The surface this binder covers belongs to a GntR family transcriptional regulator from the Terrabacteria group. It is mostly helical, with an exposed isoleucine beside a run of charged side chains, and loop residues along one edge. The binder is a three-helix minibinder of 65 residues. All structures and binding effects here come from computation, not measurement.

Target sequence: MQIYISNSSEKPIYEQICAQIKTAILNNELKEGEALPSIRFLAKELRISVITTKRAYEELEKSGFITTQAGRGSFVSLKNKEIVREELYRQIEEMMQKAVNTAQTANISKQELIEILDLCYEEVS

Starting binder, our initial lead: MSPEEMLRRLAREFADEVIAEAPSEAEAWARAEEAYEQVRRESTKEDARIFREALLERLRERLAQ

Predicted starting complex, target first:
Amino acid sequence: MQIYISNSSEKPIYEQICAQIKTAILNNELKEGEALPSIRFLAKELRISVITTKRAYEELEKSGFITTQAGRGSFVSLKNKEIVREELYRQIEEMMQKAVNTAQTANISKQELIEILDLCYEEVS
Amino acid sequence: MSPEEMLRRLAREFADEVIAEAPSEAEAWARAEEAYEQVRRESTKEDARIFREALLERLRERLAQ
């Protein structure tokens, strides 16, 4: 897993870390029970404060993506499958809203979007 | 726990650690200022303000004992 910090991004660094780790978990790049880097190691690798890195990890735990065991580290631990489904649904909804906005600009109808969606499903099979 | 309360807790934890580890009160204050400067560069202005407020409050509380 590689984490990249953008100093030109509008997002605070802890949010950038959270988003990338969530994506890695949702894409199975980090598996259930897999250990995350230690807070000190990751802070050193990213050249950021331990405080910012710890904030990111605590937010991930609050959101139900990891569990921290004192003295043992932080591990991927999804509290239930509904957290994964809810997050994926939210991401899909966001992408579809962007597609609808683009379609409106291009005068593409809802029915035409449905046809495009059908084509997308043909490619995943 | 609210995002604001989480940030205050992180600040208080840092203050407690720096007091335990620093060789002097002056060094504790110096390390706290350094931590604030890092957080200020890495977060929003509002988050940095909250962090600093809680950090200084905790340091004053602990060093008065």
């Amino acid at each position: 897993m590689q984490i990249y910090i953008s100093n030109s991004s509008e997002k605070p660094i802890y949010e950038q870390i959270c988003a990338q780790i969530k994506t890695a978990i949702l894409n199975n790049e980090l598996k259930e029970g897999e250990a995350l880097p230690s807070i000190r190691f990751l802070a050193k690798e990213l050249r950021i404060s331990v405080i910012t890195t710890k904030r990111a990890y605590e937010e991930l735990e609050k959101s139900g993506f990891i569990t921290t065991q004192a003295g043992r580290g932080s591990f991927v631990s999804l509290k239930n499958k509904e957290i994964v489904r809810e997050e994926l649904y939210r991401q899909i909804e966001e992408m579809m809203q962007k597609a609808v906005n683009t379609a409106q600009t291009a005068n593409i109808s809802k029915q035409e979007l449905i046809e495009i969606l059908d084509l997308c499903y043909e490619e995943v099979s | 726990m609210s995002p604001e309360e989480m940030l205050r807790r992180l600040a208080r934890e840092f203050a407690d650690e720096v007091i335990a580890e620093a060789p002097s009160e002056a060094e504790a204050w110096a390390r706290a200022e350094e931590a604030y400067e890092q957080v200020r560069r890495e977060s929003t202005k509002e988050d940095a303000r909250i962090f600093r407020e809680a950090l200084l409050e905790r340091l004053r509380e602990r060093l008065a004992q």

True or false: V to I at position 39, where the binder's second helix rests on target I51, would boost affinity? False; predicted affinity stays level. Isoleucine meets the same residue, so its extra carbon appears to add little. The starting design remains the current lead.

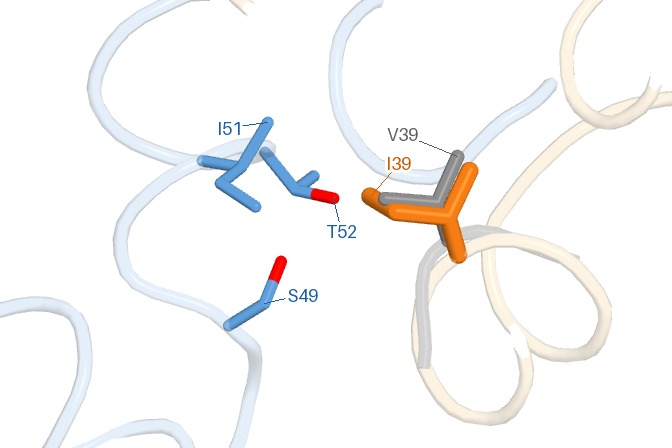
V to I at position 39 beside target S49, I51 and T52, with the old side chain gray, the new one orange and target residues blue. Here and below, any dashes link polar atoms that lie close in one sampled model; the description keeps to bonds found in a majority of the models.

The next variant repeats that substitution and adds M to I at position 6, which lies against target E58, and S to G at position 24, a loop residue with no lasting target contact. Is this likely to strengthen binding? No, it is predicted to be neutral. Binder I6 only grazes target E58, E59 and K62, I39 stays on target I51, and G24 finds no partner. None is carried forward.

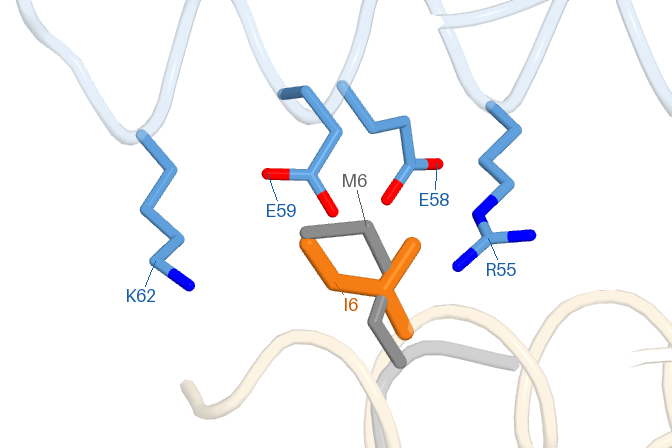
M to I at position 6, with target R55, E58, E59 and K62.

In the binder's first helix, L7 leans on target R55 and E13 forms a salt bridge with target K54. Where do L to D at position 7 and E to L at position 13 together belong: stronger binder, weaker binder or no change? No change is predicted, so the lead stands. D7 bridges to R55, and binder M6 now touches it too, but binder D47 loses its own bridge there, while L13 merely brushes target K54 and E58. Gains and losses may cancel.

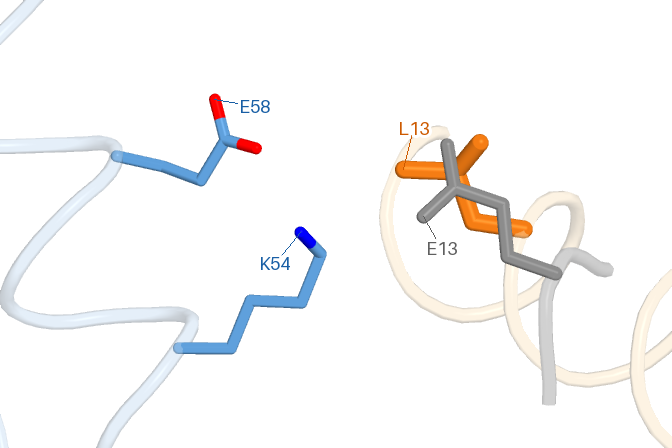
E to L at position 13, with target K54 and E58.

Binder L10 nestles against target K54 and R55, and binder F51, in the third helix, covers target I51. What is your call on L to F at position 10 with F to H at position 51: keep, cut or indifferent? Cut; predicted binding worsens greatly. No reliable bound structure emerges, so contacts cannot explain why. Crowding at 10 and added polarity at 51 are both possible causes.

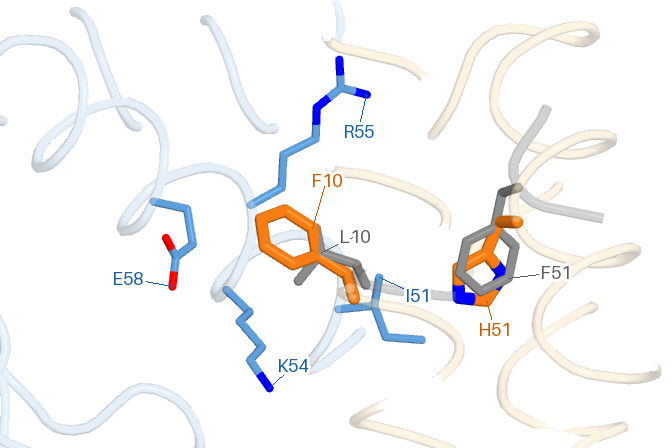
L to F at position 10 and F to H at position 51, with target I51, K54, R55 and E58.

Binder L7, L10 and D47 all meet target R55. True or false: L to R at positions 7 and 10, plus D to E at position 47, would raise affinity? False; computed affinity falls steeply, and the binder's placement is uncertain. The new arginines plausibly repel target K54 and R55, though no substitution is tested alone.

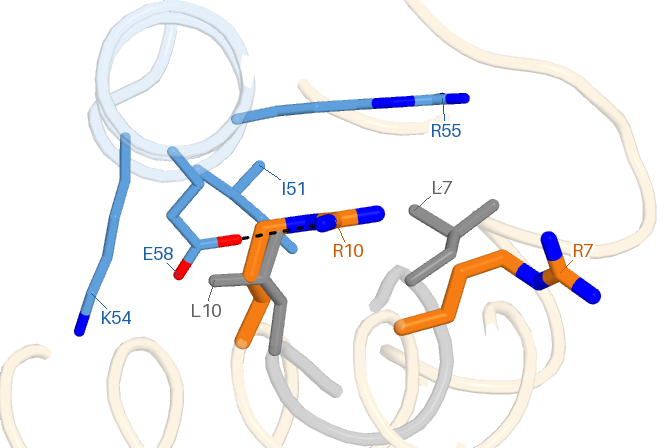
L to R at positions 7 and 10, with target I51, K54, R55 and E58.

Binder P3, at the start of the first helix, has no stable partner, and loop residue S43 just reaches target R55. Are P to S at position 3 and S to D at position 43 likely to strengthen binding? Yes, predicted binding improves, and this variant becomes the current lead. S3 hydrogen-bonds to target R55 and E59, D43 rests against target Y14 and forms a salt bridge with R55, and binder M6 gains contact with E59. Both new side chains seem to complement the arginine, but this variant cannot divide the credit.

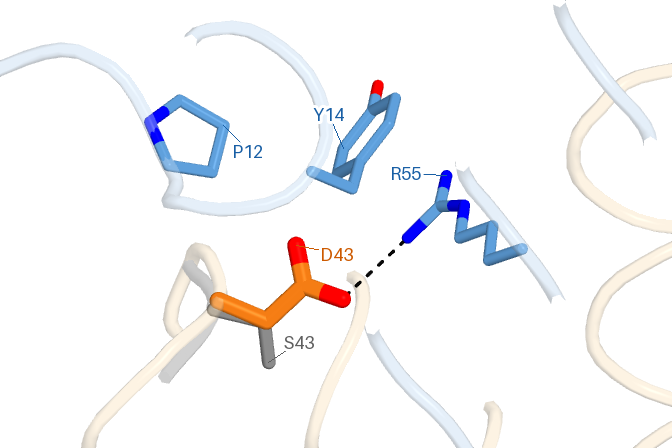
S to D at position 43, with target P12, Y14 and R55.

Binder M6 now lies across target E58 and E59. Does M to I at position 6 give a stronger binder, a weaker one or no change? A stronger one, by prediction, and it takes the lead. I6 sits against E58, E59 and K62, although the backbone hydrogen bond between binder M1 and target K62 goes. The branched side chain probably suits the carbon stems of these charged residues. It was part of a neutral variant earlier, so its value may depend on its surroundings.

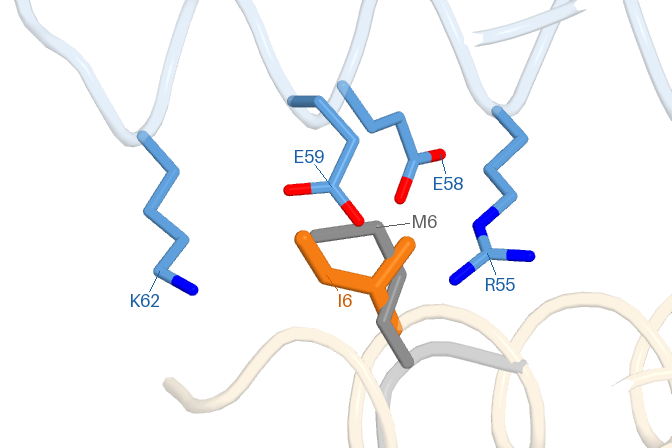
M to I at position 6, with target R55, E58, E59 and K62.

Keep, cut or indifferent: S to P at position 3, replacing the serine bonded to target R55 and E59? Cut; modelled binding is much worse. Proline only skims target E59 and K62. Binder M1 regains its bond to K62, but I6 loses E59 and binder T44 loses target P12. This reversal isolates S3 as important, probably because its hydroxyl can both donate and accept hydrogen bonds.

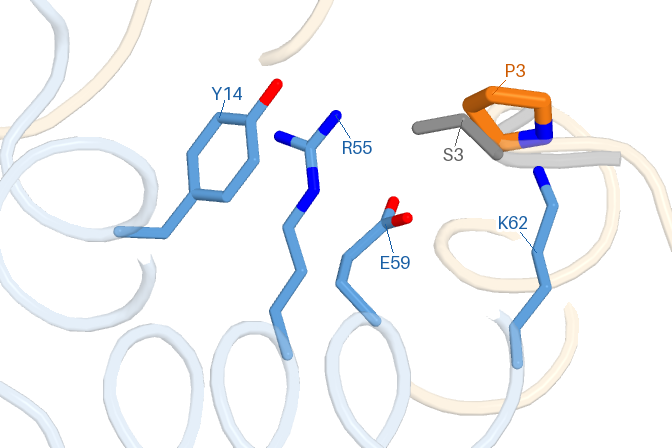
S to P at position 3, with target Y14, R55, E59 and K62.

Binder S2 brushes target K62, D43 engages target Y14 and R55, and F51 covers target I51. True or false: S to Q at position 2, D to V at position 43 and F to I at position 51 would boost affinity? False; predicted affinity goes down. Q2 has no steady partner, V43 only grazes target T52, and the new isoleucine still meets target I51. Contacts appear elsewhere with target R40, R47 and V50, but apparently cannot repay the lost salt bridge and the first helix's looser hold on target E58 and E59.

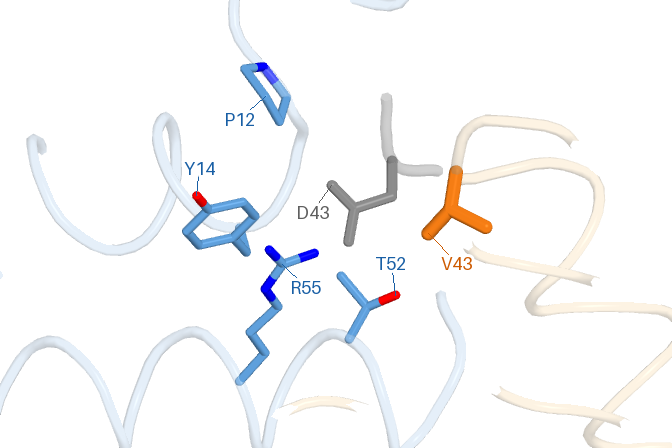
D to V at position 43, with target P12, Y14, T52 and R55.

Is I to N at position 6, where isoleucine spans target E58, E59 and K62, likely to strengthen binding? No, it is expected to weaken it severely. Asparagine retains only E58, adding a hydrogen bond to it, and binder M1 recovers its bond to K62. Hydrogen bonds that compete with water seem a poor trade for broad nonpolar contact.

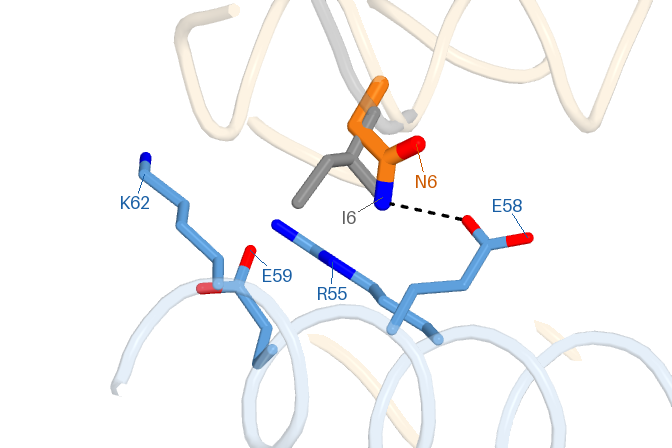
I to N at position 6, with target R55, E58, E59 and K62.

Binder M1 lightly touches target K62, while F14 and V39 rest on target I51. How would you sort M to E at position 1, F to H at position 14 and V to I at position 39 together: stronger, weaker or unchanged? Stronger, as computed, and all three enter the current lead. The new residues keep the same partners, and binder I6 loses target E59, so the contacts do not explain the gain. E1 might be attracted to K62, but no single substitution can claim the credit.

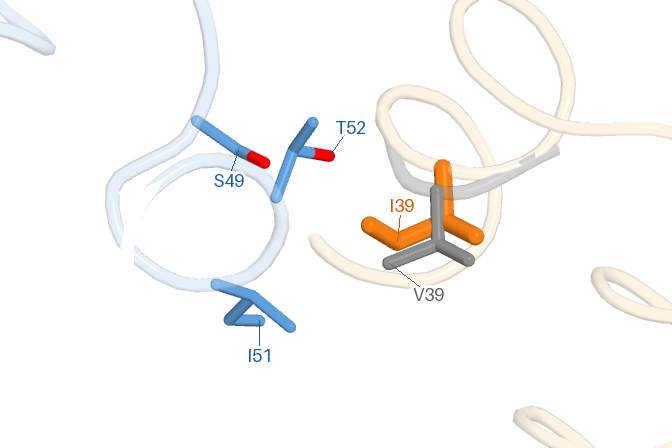
V to I at position 39, with target S49, I51 and T52.

Binder E42, ending the second helix, fits against target I13, I48 and S49, hydrogen-bonds to S49 and T52, and pairs its backbone with that of I13. What is your call on E to F at position 42? Cut; predicted binding drops sharply. Phenylalanine still touches I13 and I48, but the position's hydrogen bonds all vanish. Binder D43 also loses target Y14, which bonds to binder S3 instead. This site appears to need hydrogen-bond acceptors that the ring lacks.

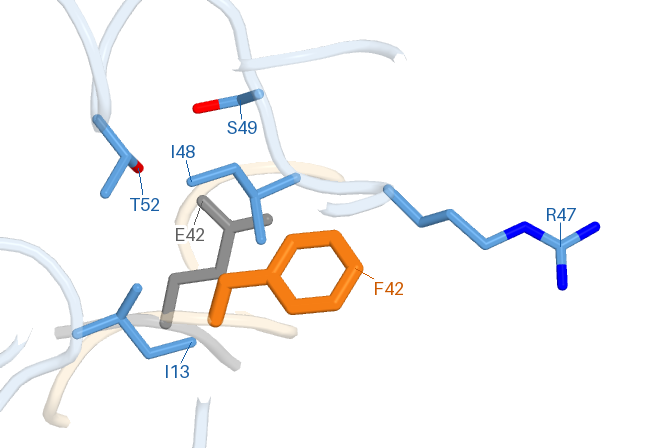
E to F at position 42, with target I13, R47, I48, S49 and T52.

True or false: S to L at position 2, a binder residue in glancing contact with target K62, would improve affinity? False; modelled affinity declines. Leucine touches K62 just as lightly, and binder E13 now sits near the like charge of target E58. The contacts explain little, though serine often caps the start of a helix, and that support may be lost.

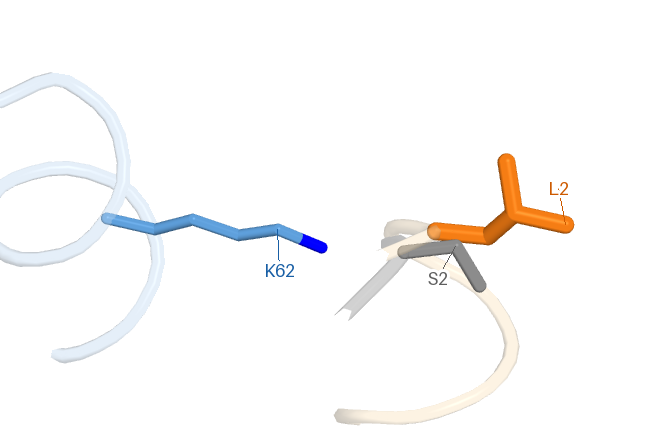
S to L at position 2, with target K62.

Neither binder P23, in a loop, nor A26, in the second helix, holds on to the target. Are P to S at position 23 and A to E at position 26 likely to strengthen binding? No, the prediction is about the same, and the current lead stays. Both replacements also lack stable contacts, which probably accounts for the result.

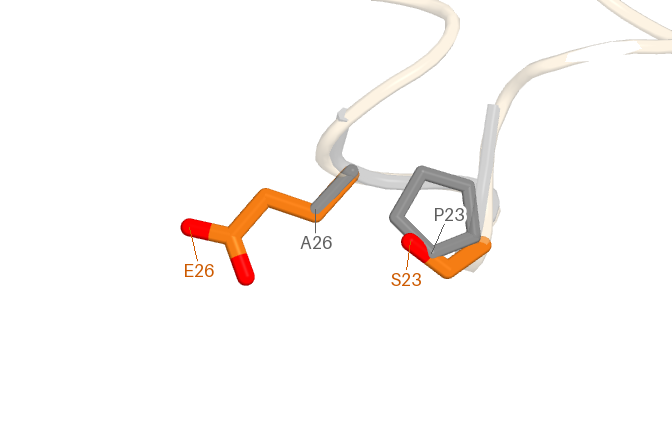
P to S at position 23 and A to E at position 26, with no target residue near enough to draw.

Binder E1 skims target K62, S3 bonds to target R55 and E59, and E42 bonds to target I13, S49 and T52. Which bin fits E to L at position 1, S to A at position 3 and E to A at position 42: stronger, weaker or no change? A far weaker binder is predicted, with no dependable bound arrangement. Losing the polar side chains at 3 and 42 is the likely cause, given the single substitutions at those sites.

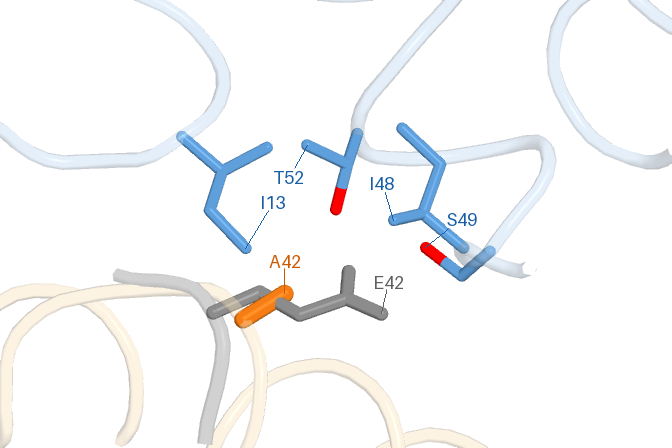
E to A at position 42, with target I13, I48, S49 and T52.

Keep, cut or indifferent: D to L at position 43, where aspartate lies on target Y14 and pairs with target R55? Cut; computed binding is far poorer. Leucine scarcely reaches R55, binder E42 loses its backbone bond to target I13, and binder T44 leaves target P12. The aspartate probably holds this whole stretch in place, in addition to supplying charge.

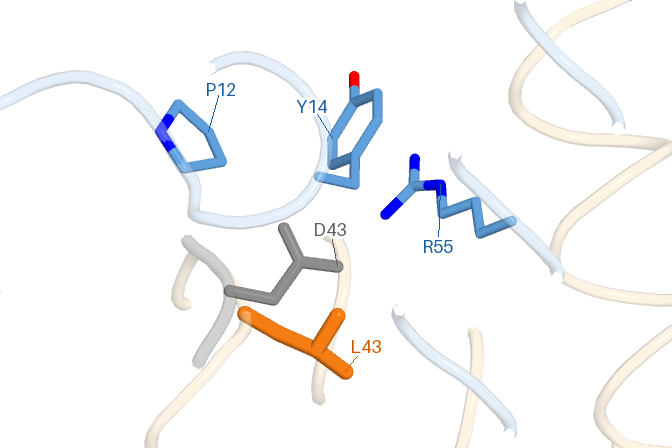
D to L at position 43, with target P12, Y14 and R55.

Consider S to W at position 2, near target K62, with D to Y at position 43, on target Y14 and R55, and F to M at position 51, on target I51. True or false: affinity rises? False; predicted affinity plunges, and no trustworthy complex is available to inspect. Removing the aspartate is a reasonable suspect, though the other substitutions may contribute.

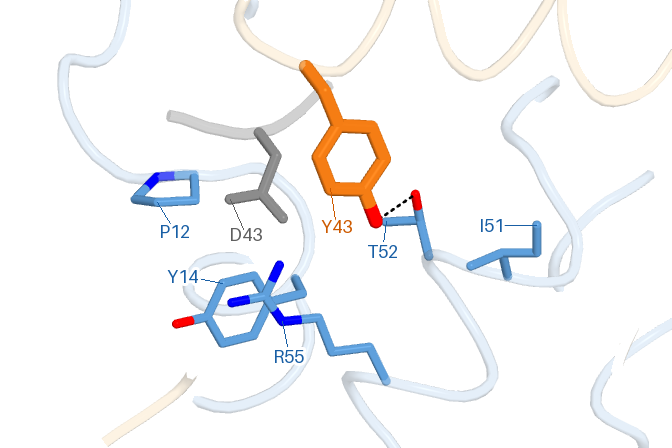
D to Y at position 43, with target P12, Y14, I51, T52 and R55.

Binder E1 brushes target K62, L7 leans on target R55, and L10 on target K54 and R55. Are E to Y at position 1, L to E at position 7 and L to Q at position 10 likely to strengthen binding? No, much weaker binding is predicted, and the binder cannot be placed with confidence. An acid at 7 was tolerated in an earlier combination, whereas every variant replacing L10 fares badly. That points to L10, although it is never changed alone.

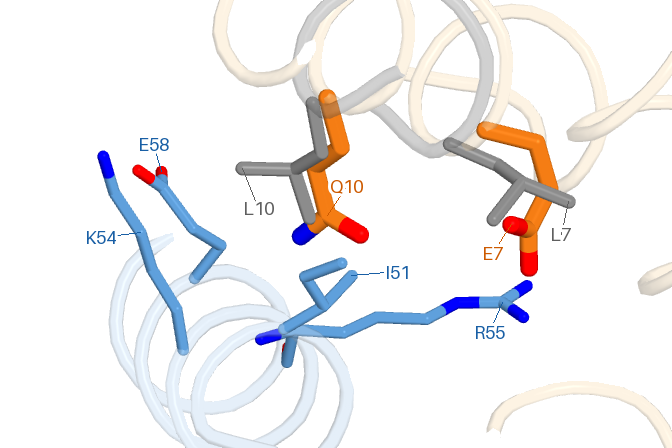
L to Q at position 10 and L to E at position 7, laid onto the current lead's pose, with target I51, K54, R55 and E58.

The best design overall carries M to E at position 1, P to S at 3, M to I at 6, F to H at 14, V to I at 39 and S to D at 43. It is predicted to bind far better than the start, with a confidently modelled interface.

Final sequence: ESSEEILRRLAREHADEVIAEAPSEAEAWARAEEAYEQIRREDTKEDARIFREALLERLRERLAQ

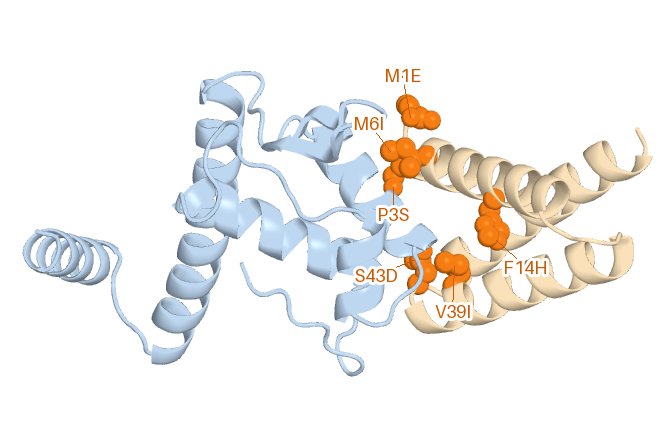
The whole final complex, with the target pale blue, the binder pale orange and side chains that differ from the start as orange spheres.

Against this target, the predictions favor well-placed polar groups on the binder: glutamate at 42 bonding to target S49 and T52, aspartate at 43 pairing with target R55, and serine at 3 linking R55 and E59. They also favor nonpolar side chains along the stems of the target's charged residues, with isoleucine at 6 on E58 and K62 and, less certainly, leucine at 10 on K54 and R55. Binder H14, I39 and F51 surround target I51, while binder R9, E13 and D47 supply opposite charges to target E58, K54 and R55, respectively.

The predictions disfavor hydrophobic replacements at binder positions 42 and 43, proline at 3, asparagine at 6 and leucine at 2. On the weaker evidence of combined substitutions, they also argue against replacing binder L10 or F51, or bringing positive charge close to target K54 and R55.